The starting design was a nanobody directed at a GTP-binding protein from the Terrabacteria group, possibly a single domain of it.

Target sequence: SMQYTFTTAIDRQLFYQFIMRLPDSVLRLKGFVTFRDLPEVTYEFQYAMGLPEYGIIDKEVPLTIVIIGESLDTNRLRNQLDMIQFT

Starting nanobody: QVQLVESGGRLVQTGGSLRLSCAASGDTSSIYIMGWFRQAPGKEREFVAAISWSGGDTYYADSVAGRFTISRDNAKNTVALQMNSLKPEDTAIYYCAAKALYPDGEYEDYWGQGTQVTVSS

The two are predicted to dock like this:
Amino acid sequence: SMQYTFTTAIDRQLFYQFIMRLPDSVLRLKGFVTFRDLPEVTYEFQYAMGLPEYGIIDKEVPLTIVIIGESLDTNRLRNQLDMIQFT
Amino acid sequence: QVQLVESGGRLVQTGGSLRLSCAASGDTSSIYIMGWFRQAPGKEREFVAAISWSGGDTYYADSVAGRFTISRDNAKNTVALQMNSLKPEDTAIYYCAAKALYPDGEYEDYWGQGTQVTVSS
């Protein structure tokens, strides 16, 4: 598994591109993100079996996602997330 | 120290194509992401496209997806932005950017001086 923490709100469309292009080696993803278009809202995001789901939470929490899978290319995934945060 | 130099910006007509290039020089071995941003007059600078050095993964802003392509040139220290089906709203100064991660764990961001792209109707 791997963990990644965003330091700021991120671009919603780029995060969705990342999710929709997850490799088969990723089995589950869960965590919290905030998007630039609605920065006052934190989403609890989950992905399993190719199905993304999300909800809204009222608490301040670390903007951390956990990616769980088999034979993960963690450097490649981290670089993709770094590109999203670079924006 | 990394220096980024953009080239290729010019005046083109709507529907036209243009290729921008960005050359990185200096201590380039720690660069792992390069990309393009743009700023139109009176607007905030916005993300255009990015590419990772390892694996070649790319990301594009919605406004340019399907029309622009970021790639690494055959020279390993350069990236290009192929811009097709250009529109007047693509008019902007285009900036090359790079992100480096050094062996001591420090991140650095580098920016070029920009190249002007003008798309006339």
């Amino acid at each position: 598994s791997m963990q990644y923490t965003f330091t700021t709100a991120i671009d919603r469309q780029l995060f969705y591109q990342f999710i929709m292009r997850l490799p088969d080696s990723v089995l589950r993803l869960k965590g919290f993100v905030t998007f630039r278009d609605l920065p006052e809202v934190t989403y609890e995001f989950q992905y399993a079996m190719g199905l993304p789901e999300y909800g809204i939470i009222d608490k301040e929490v670390p903007l951390t996602i956990v990616i769980i899978g088999e034979s993960l290319d963690t450097n490649r995934l981290r670089n993709q997330l770094d590109m999203i945060q670079f924006t | 120290q990394v220096q980024l130099v953009e080239s290729g910006g010019r005046l083109v007509q709507t529907g036209g194509s243009l290729r921008l290039s960005c050359a990185a020089s200096g201590d380039t071995s720690s660069i792992y992401i390069m990309g393009w941003f743009r700023q139109a007059p009176g607007k905030e600078r916005e993300f255009v496209a990015a590419i990772s050095w390892s694996g070649g993964d790319t990301y594009y802003a919605d406004s340019v997806a399907g029309r622009f392509t970021i790639s690494r040139d055959n020279a390993k220290n350069t990236v290009a932005l192929q811009m097709n089906s250009l529109k007047p709203e693509d008019t902007a100064i285009y900036y090359c950017a790079a992100k480096a991660l050094y062996p001591d764990g420090e991140y650095e961001d580098y920016w070029g001086q920009g190249t002007q792209v003008t798309v006339s109707s």

All structures and binding changes were computed, and none was confirmed by measurement. Numbering runs sequentially along each chain, without an antibody scheme, and every mutation is in the binder.

The nanobody sat on a largely helical surface. In CDR2, Y59 lay against target L14, Q17, F18, R21, Q80, M83 and I84, D57 formed a salt bridge with target R76, and A50 and S52 touched target M83. In CDR1, Y32 hydrogen-bonded to target D82. Binder I33, F37, A97 and K99 gathered around target F86, a loop residue.

## Round 1: G35L

G35L was predicted to bind more strongly than the starting design. This CDR1 glycine had no steady contact, whereas leucine reached target F86, probably adding hydrophobic burial, although binder I33 lost touch with that ring. The variant became the parent sequence, the best design so far and the base for further mutations.

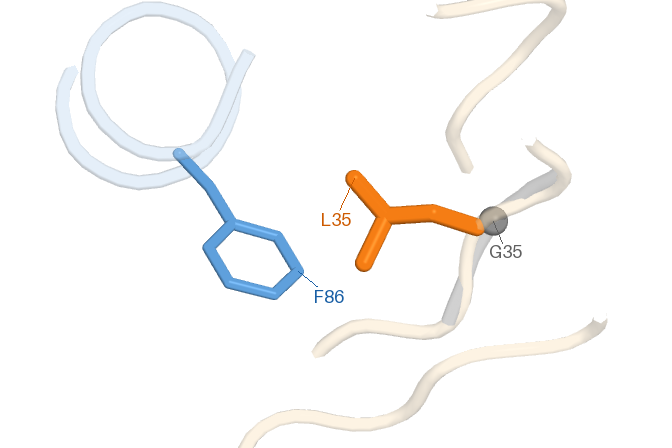
G35L beside target F86, with the old side chain in gray, the new one in orange and target residues in blue. Here and below, any dashes link polar atoms that lie close in one sampled model; the text counts only contacts that most of the models share.

## Round 2: A50E/T58I

With A50E/T58I, the modelled grip was far worse, and the parent sequence was kept. In CDR2, A50 had touched target M83, and the T58 backbone had hydrogen-bonded to target R21. The variant could not be placed reliably. A larger, charged residue beside methionine may have been unfavorable, but neither mutation was tested alone.

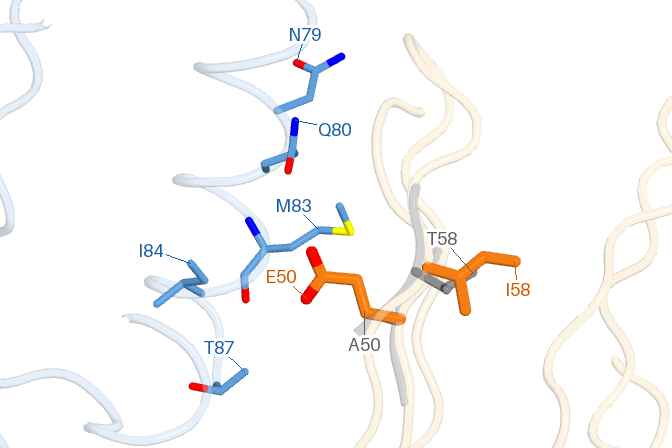
A50E/T58I laid onto the earlier pose, near target Q80, M83 and I84.

## Round 3: D57Y

Variant D57Y gave a large loss of predicted affinity and was set aside. D57 had rested against target R76 and Q80, and tyrosine could not reproduce its salt bridge to the arginine. That may have mattered in this sequence context, though no dependable model of the complex emerged.

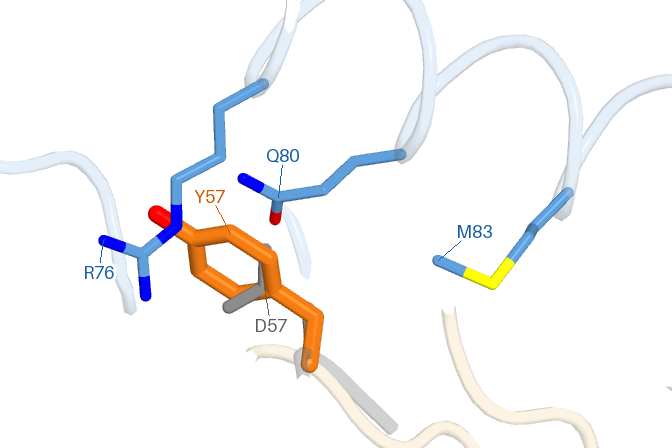
D57Y laid onto the earlier pose, near target R76, Q80 and M83.

## Round 4: Y59R

Following Y59R, affinity was expected to fall sharply, so the parent sequence stood. The tyrosine had covered target L14, F18, M83 and I84. Arginine probably suited this nonpolar patch poorly, especially beside positively charged target R21, but its placement was uncertain.

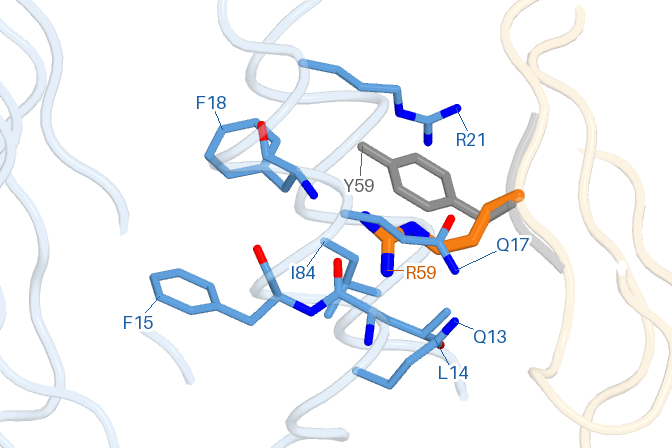
Y59R laid onto the earlier pose, near target L14, F18, R21 and I84.

## Round 5: L35S/D57G

Mutated by L35S/D57G, the binder was predicted to bind far less strongly and was dropped. No trustworthy pose was found. The pair removed both the leucine against target F86 and the charge partner of target R76, and either loss could have contributed.

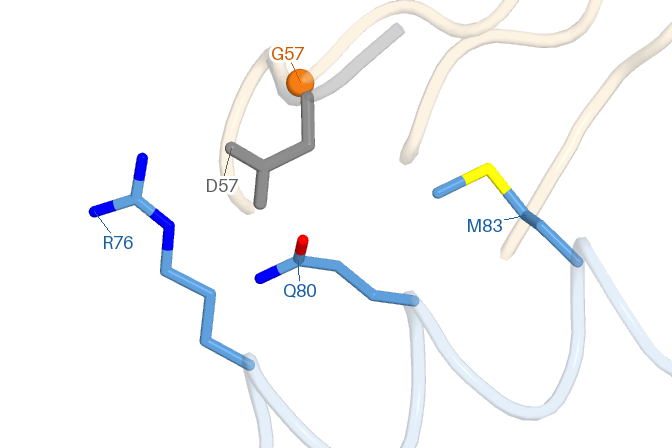
D57G laid onto the earlier pose, near target R76, Q80 and M83.

## Round 6: Y32E/Y59Q

Y32E/Y59Q was computed to be far weaker than the parent sequence, which was retained. Y32 had touched target N79 and hydrogen-bonded to target D82. With the variant's orientation unresolved, plausible causes were repulsion between glutamate and that aspartate, and loss of the broad ring contact at binder position 59.

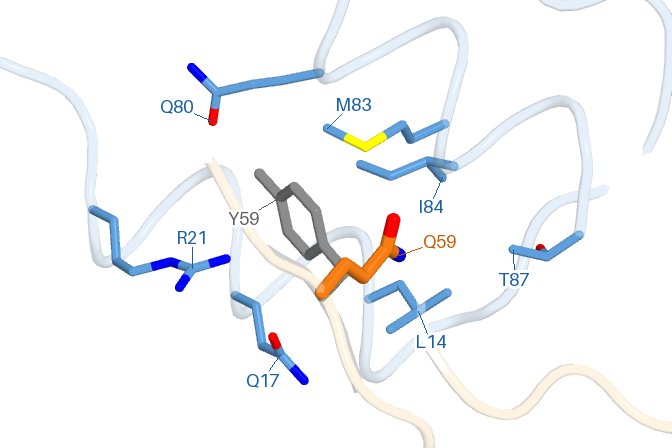
Y59Q laid onto the earlier pose, near target L14, Q17, Q80 and M83.

## Round 7: Y59I/D109L

With Y59I/D109L, the predicted grip was much poorer, and neither mutation was kept. D109 in CDR3 had lain against target F86, but the new contacts could not be assigned reliably. Isoleucine, though hydrophobic, may have been too short to span the patch beneath Y59.

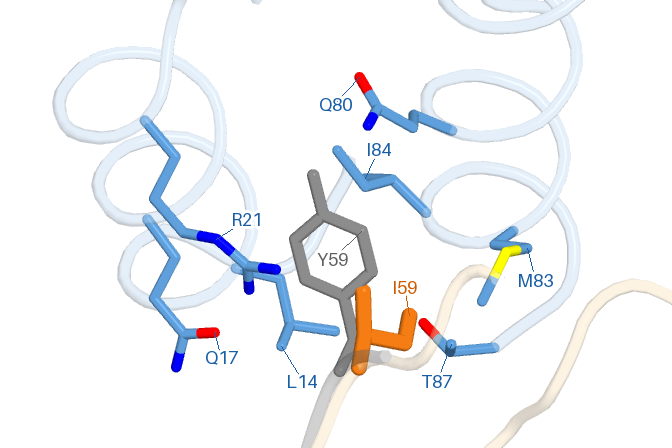
Y59I with target L14, Q17, R21, Q80, M83 and I84.

## Round 8: G55D/Y59F

Variant G55D/Y59F gained predicted affinity and became the parent sequence. In CDR2, G55 had only grazed target R76, whereas aspartate settled against it with a complementary charge. F59 kept the tyrosine's packing but gave up its hydrogen bond to target Q80, which bonded to binder D57 instead. The hydroxyl thus appeared dispensable, although the gain could not be assigned to either mutation.

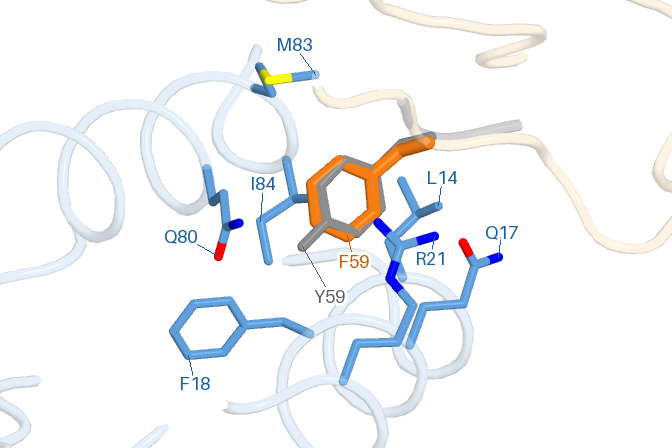
Y59F with target L14, Q17, F18, R21, Q80, M83 and I84.

## Round 9: S52D

After S52D, affinity was expected to drop steeply, and serine was retained. It had rested on target M83, where a carboxylate would probably pay heavily for shedding water. No reliable pose was available to check this.

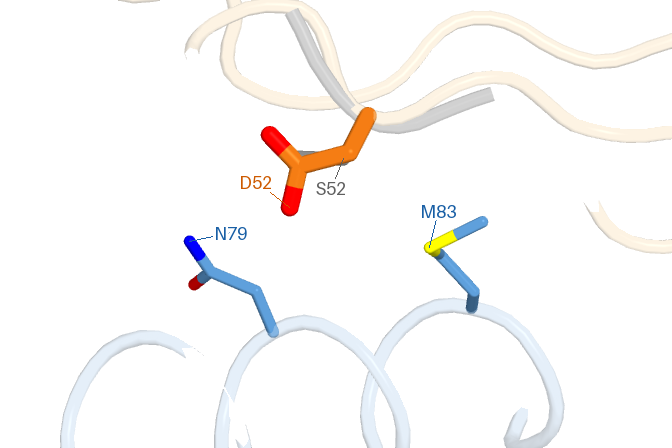
S52D laid onto the earlier pose, near target N79 and M83.

## Round 10: D57E/F59L

Carrying D57E/F59L, the nanobody was predicted to bind less strongly and was not adopted. E57 preserved the salt bridge to target R76 and the hydrogen bond to target Q80. L59 still reached target L14, Q17 and M83 but lost F18, R21, Q80 and I84, making reduced coverage a likely contributor.

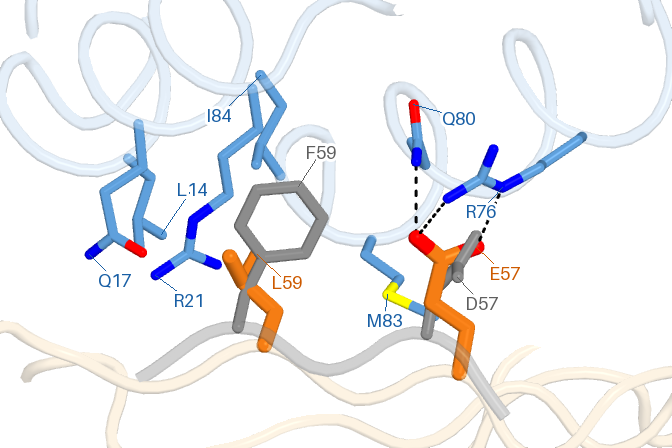
D57E/F59L with target L14, Q17, R76, Q80 and M83.

## Round 11: L35Y/D57Y

L35Y/D57Y was predicted to bind more strongly than the parent sequence and replaced it. L35 had by then only brushed target M83, whereas Y35 lay against target M83 and F86 and hydrogen-bonded to the backbone of target D82 and M83. Y57 left target R76 for packing and a hydrogen bond with target R21, while binder D55 took over the salt bridge. Binder S52 and Y107 gained hydrogen bonds to target N79 and D82, respectively.

D57Y alone had fared badly in round 3. D55 may have since freed position 57 from pairing with the arginine, but Y35 and F59 also differed between the two variants.

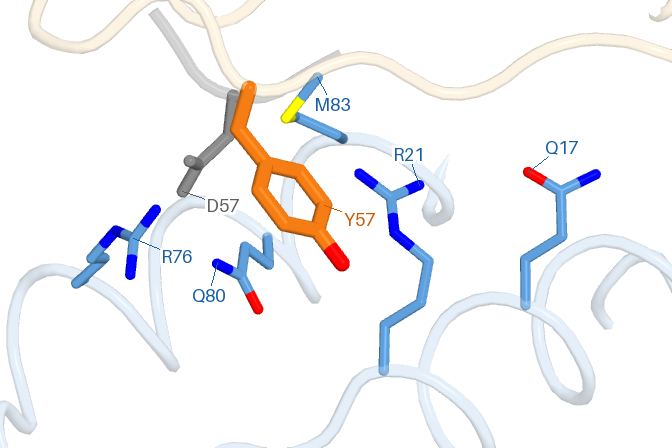
D57Y with target R21, R76 and Q80.

## Round 12: I33D/Y57W

With I33D/Y57W, the modelled grip was worse, and the parent sequence stayed. In CDR1, I33 had touched target D82 and M83. Aspartate kept the latter contact and hydrogen-bonded to target N79. W57 spread onto target R76 and M83 but lost the hydrogen bond to R21. Binder Y35 also lost both bonds to the target backbone, perhaps outweighing the additions.

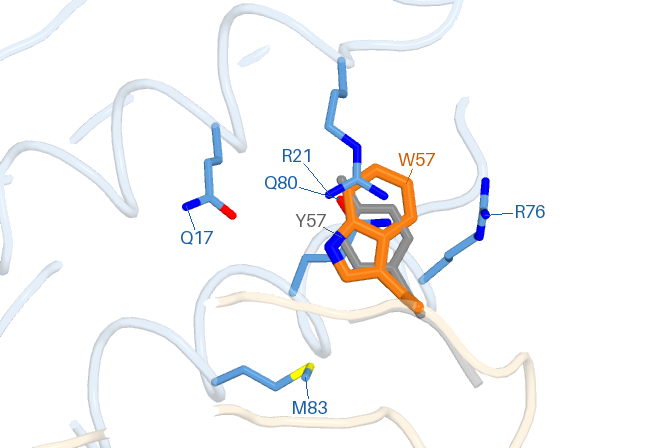
Y57W with target R21, R76, Q80 and M83.

## Round 13: I33H/K99H

Variant I33H/K99H lost predicted affinity and was discarded. H33 retained the isoleucine's packing and added hydrogen bonds to target N79. In CDR3, H99 traded the lysine's bond to the target Q85 backbone for contact with target F86. Binder Y35 lost its bond to target D82 and its packing on M83, suggesting that the new contacts came at a neighbor's expense.

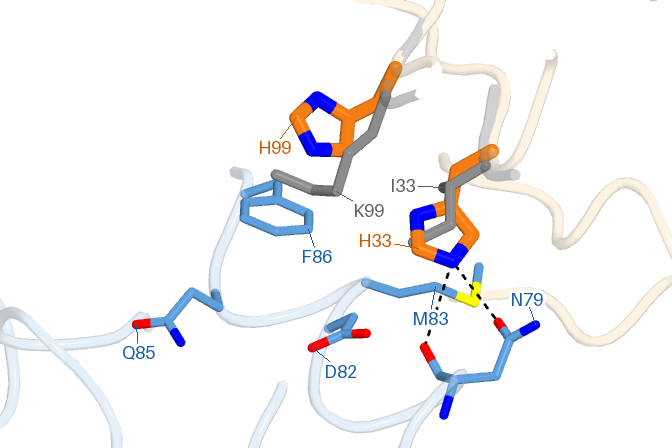
I33H/K99H with target N79, D82, M83, Q85 and F86.

## Round 14: Y32F/D55N

Following Y32F/D55N, affinity was expected to decrease greatly, so neither mutation was carried forward. The pair removed the hydroxyl bonded to target D82 and the charge paired with target R76. The binder shifted, with F32 moving to target F86 and N55 bonding to target N79. One or both of the original polar contacts probably helped fix its orientation.

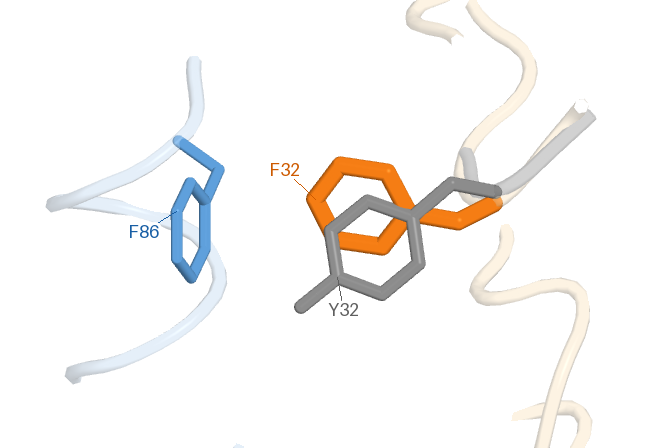
Y32F beside target F86, with the old binder laid onto the new pose.

## Round 15: Y32R/Y35G

Mutated by Y32R/Y35G, the nanobody was predicted to bind far more weakly and was rejected. R32 merely grazed target N79 and lost the tyrosine's hold on target D82, while G35 made no lasting contact. Stripping CDR1 of both rings and their hydrogen bonds probably explained the decline.

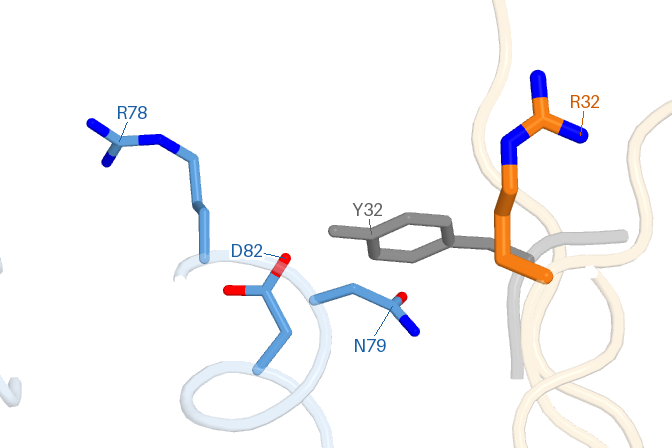
Y32R with target R78, N79 and D82.

## Round 16: Y57L/F59T

Y57L/F59T was computed to be much weaker than the parent sequence, which remained in place. L57 touched target R76, Q80 and M83 but no longer engaged R21. T59 only skimmed target L14, Q17 and M83, apparently too small to cover the phenylalanine's patch.

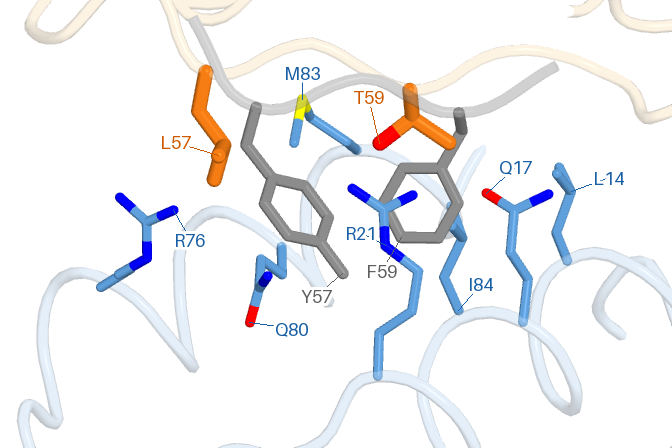
Y57L/F59T with target L14, Q17, R21, R76, Q80 and M83.

## Round 17: I51V

With I51V, the predicted grip was about the same, and the parent sequence was kept. Either residue at this CDR2 position scarcely reached target M83, so the shorter side chain probably changed little.

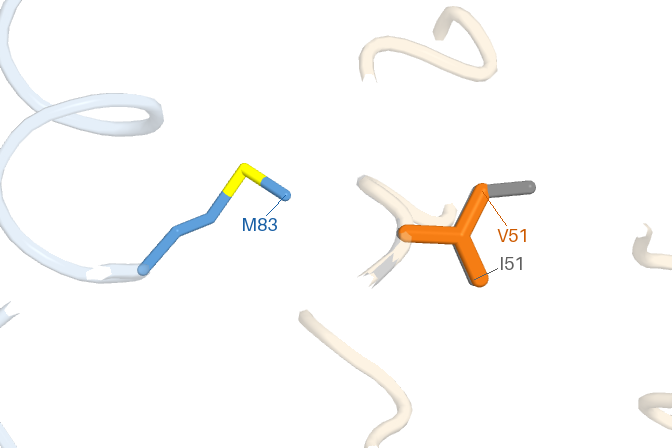
I51V beside target M83.

## Resulting design and target preferences

The best design came from round 11. It carried G35Y/G55D/D57Y/Y59F relative to the start and was predicted to bind far more strongly, with a confidently modelled interface.

Final sequence: QVQLVESGGRLVQTGGSLRLSCAASGDTSSIYIMYWFRQAPGKEREFVAAISWSDGYTFYADSVAGRFTISRDNAKNTVALQMNSLKPEDTAIYYCAAKALYPDGEYEDYWGQGTQVTVSS

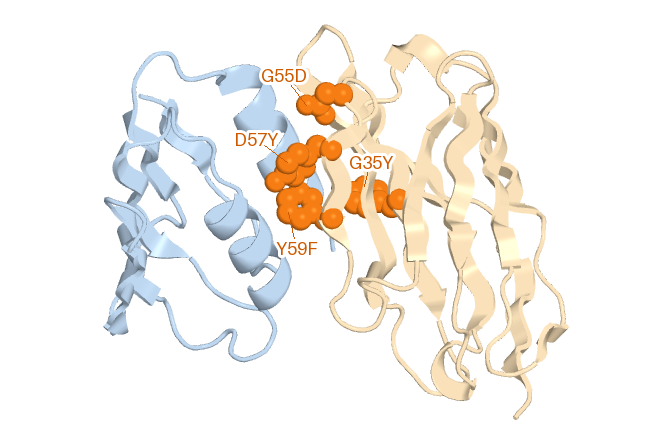
The whole final complex, with the target in pale blue, the binder in pale orange and side chains that differ from the start as orange spheres.

The predictions favored an aromatic ring at binder position 59, covering target L14, F18, M83 and I84, and a tyrosine at 35 that both packed against target M83 and F86 and bonded to the target backbone. Around this core, they favored matched polar partners: binder Y32 and Y107 for target D82, an aspartate at 55 for target R76, and a tyrosine at 57 for target R21. That last choice succeeded only alongside Y35, D55 and F59, and most of these preferences were inferred from paired mutations.

The predictions argued against nonaromatic residues at binder position 59, acidic residues at 33, 50 or 52 beside target M83, and changes that replaced Y32, disturbed Y35 or left target R76 without an acidic partner.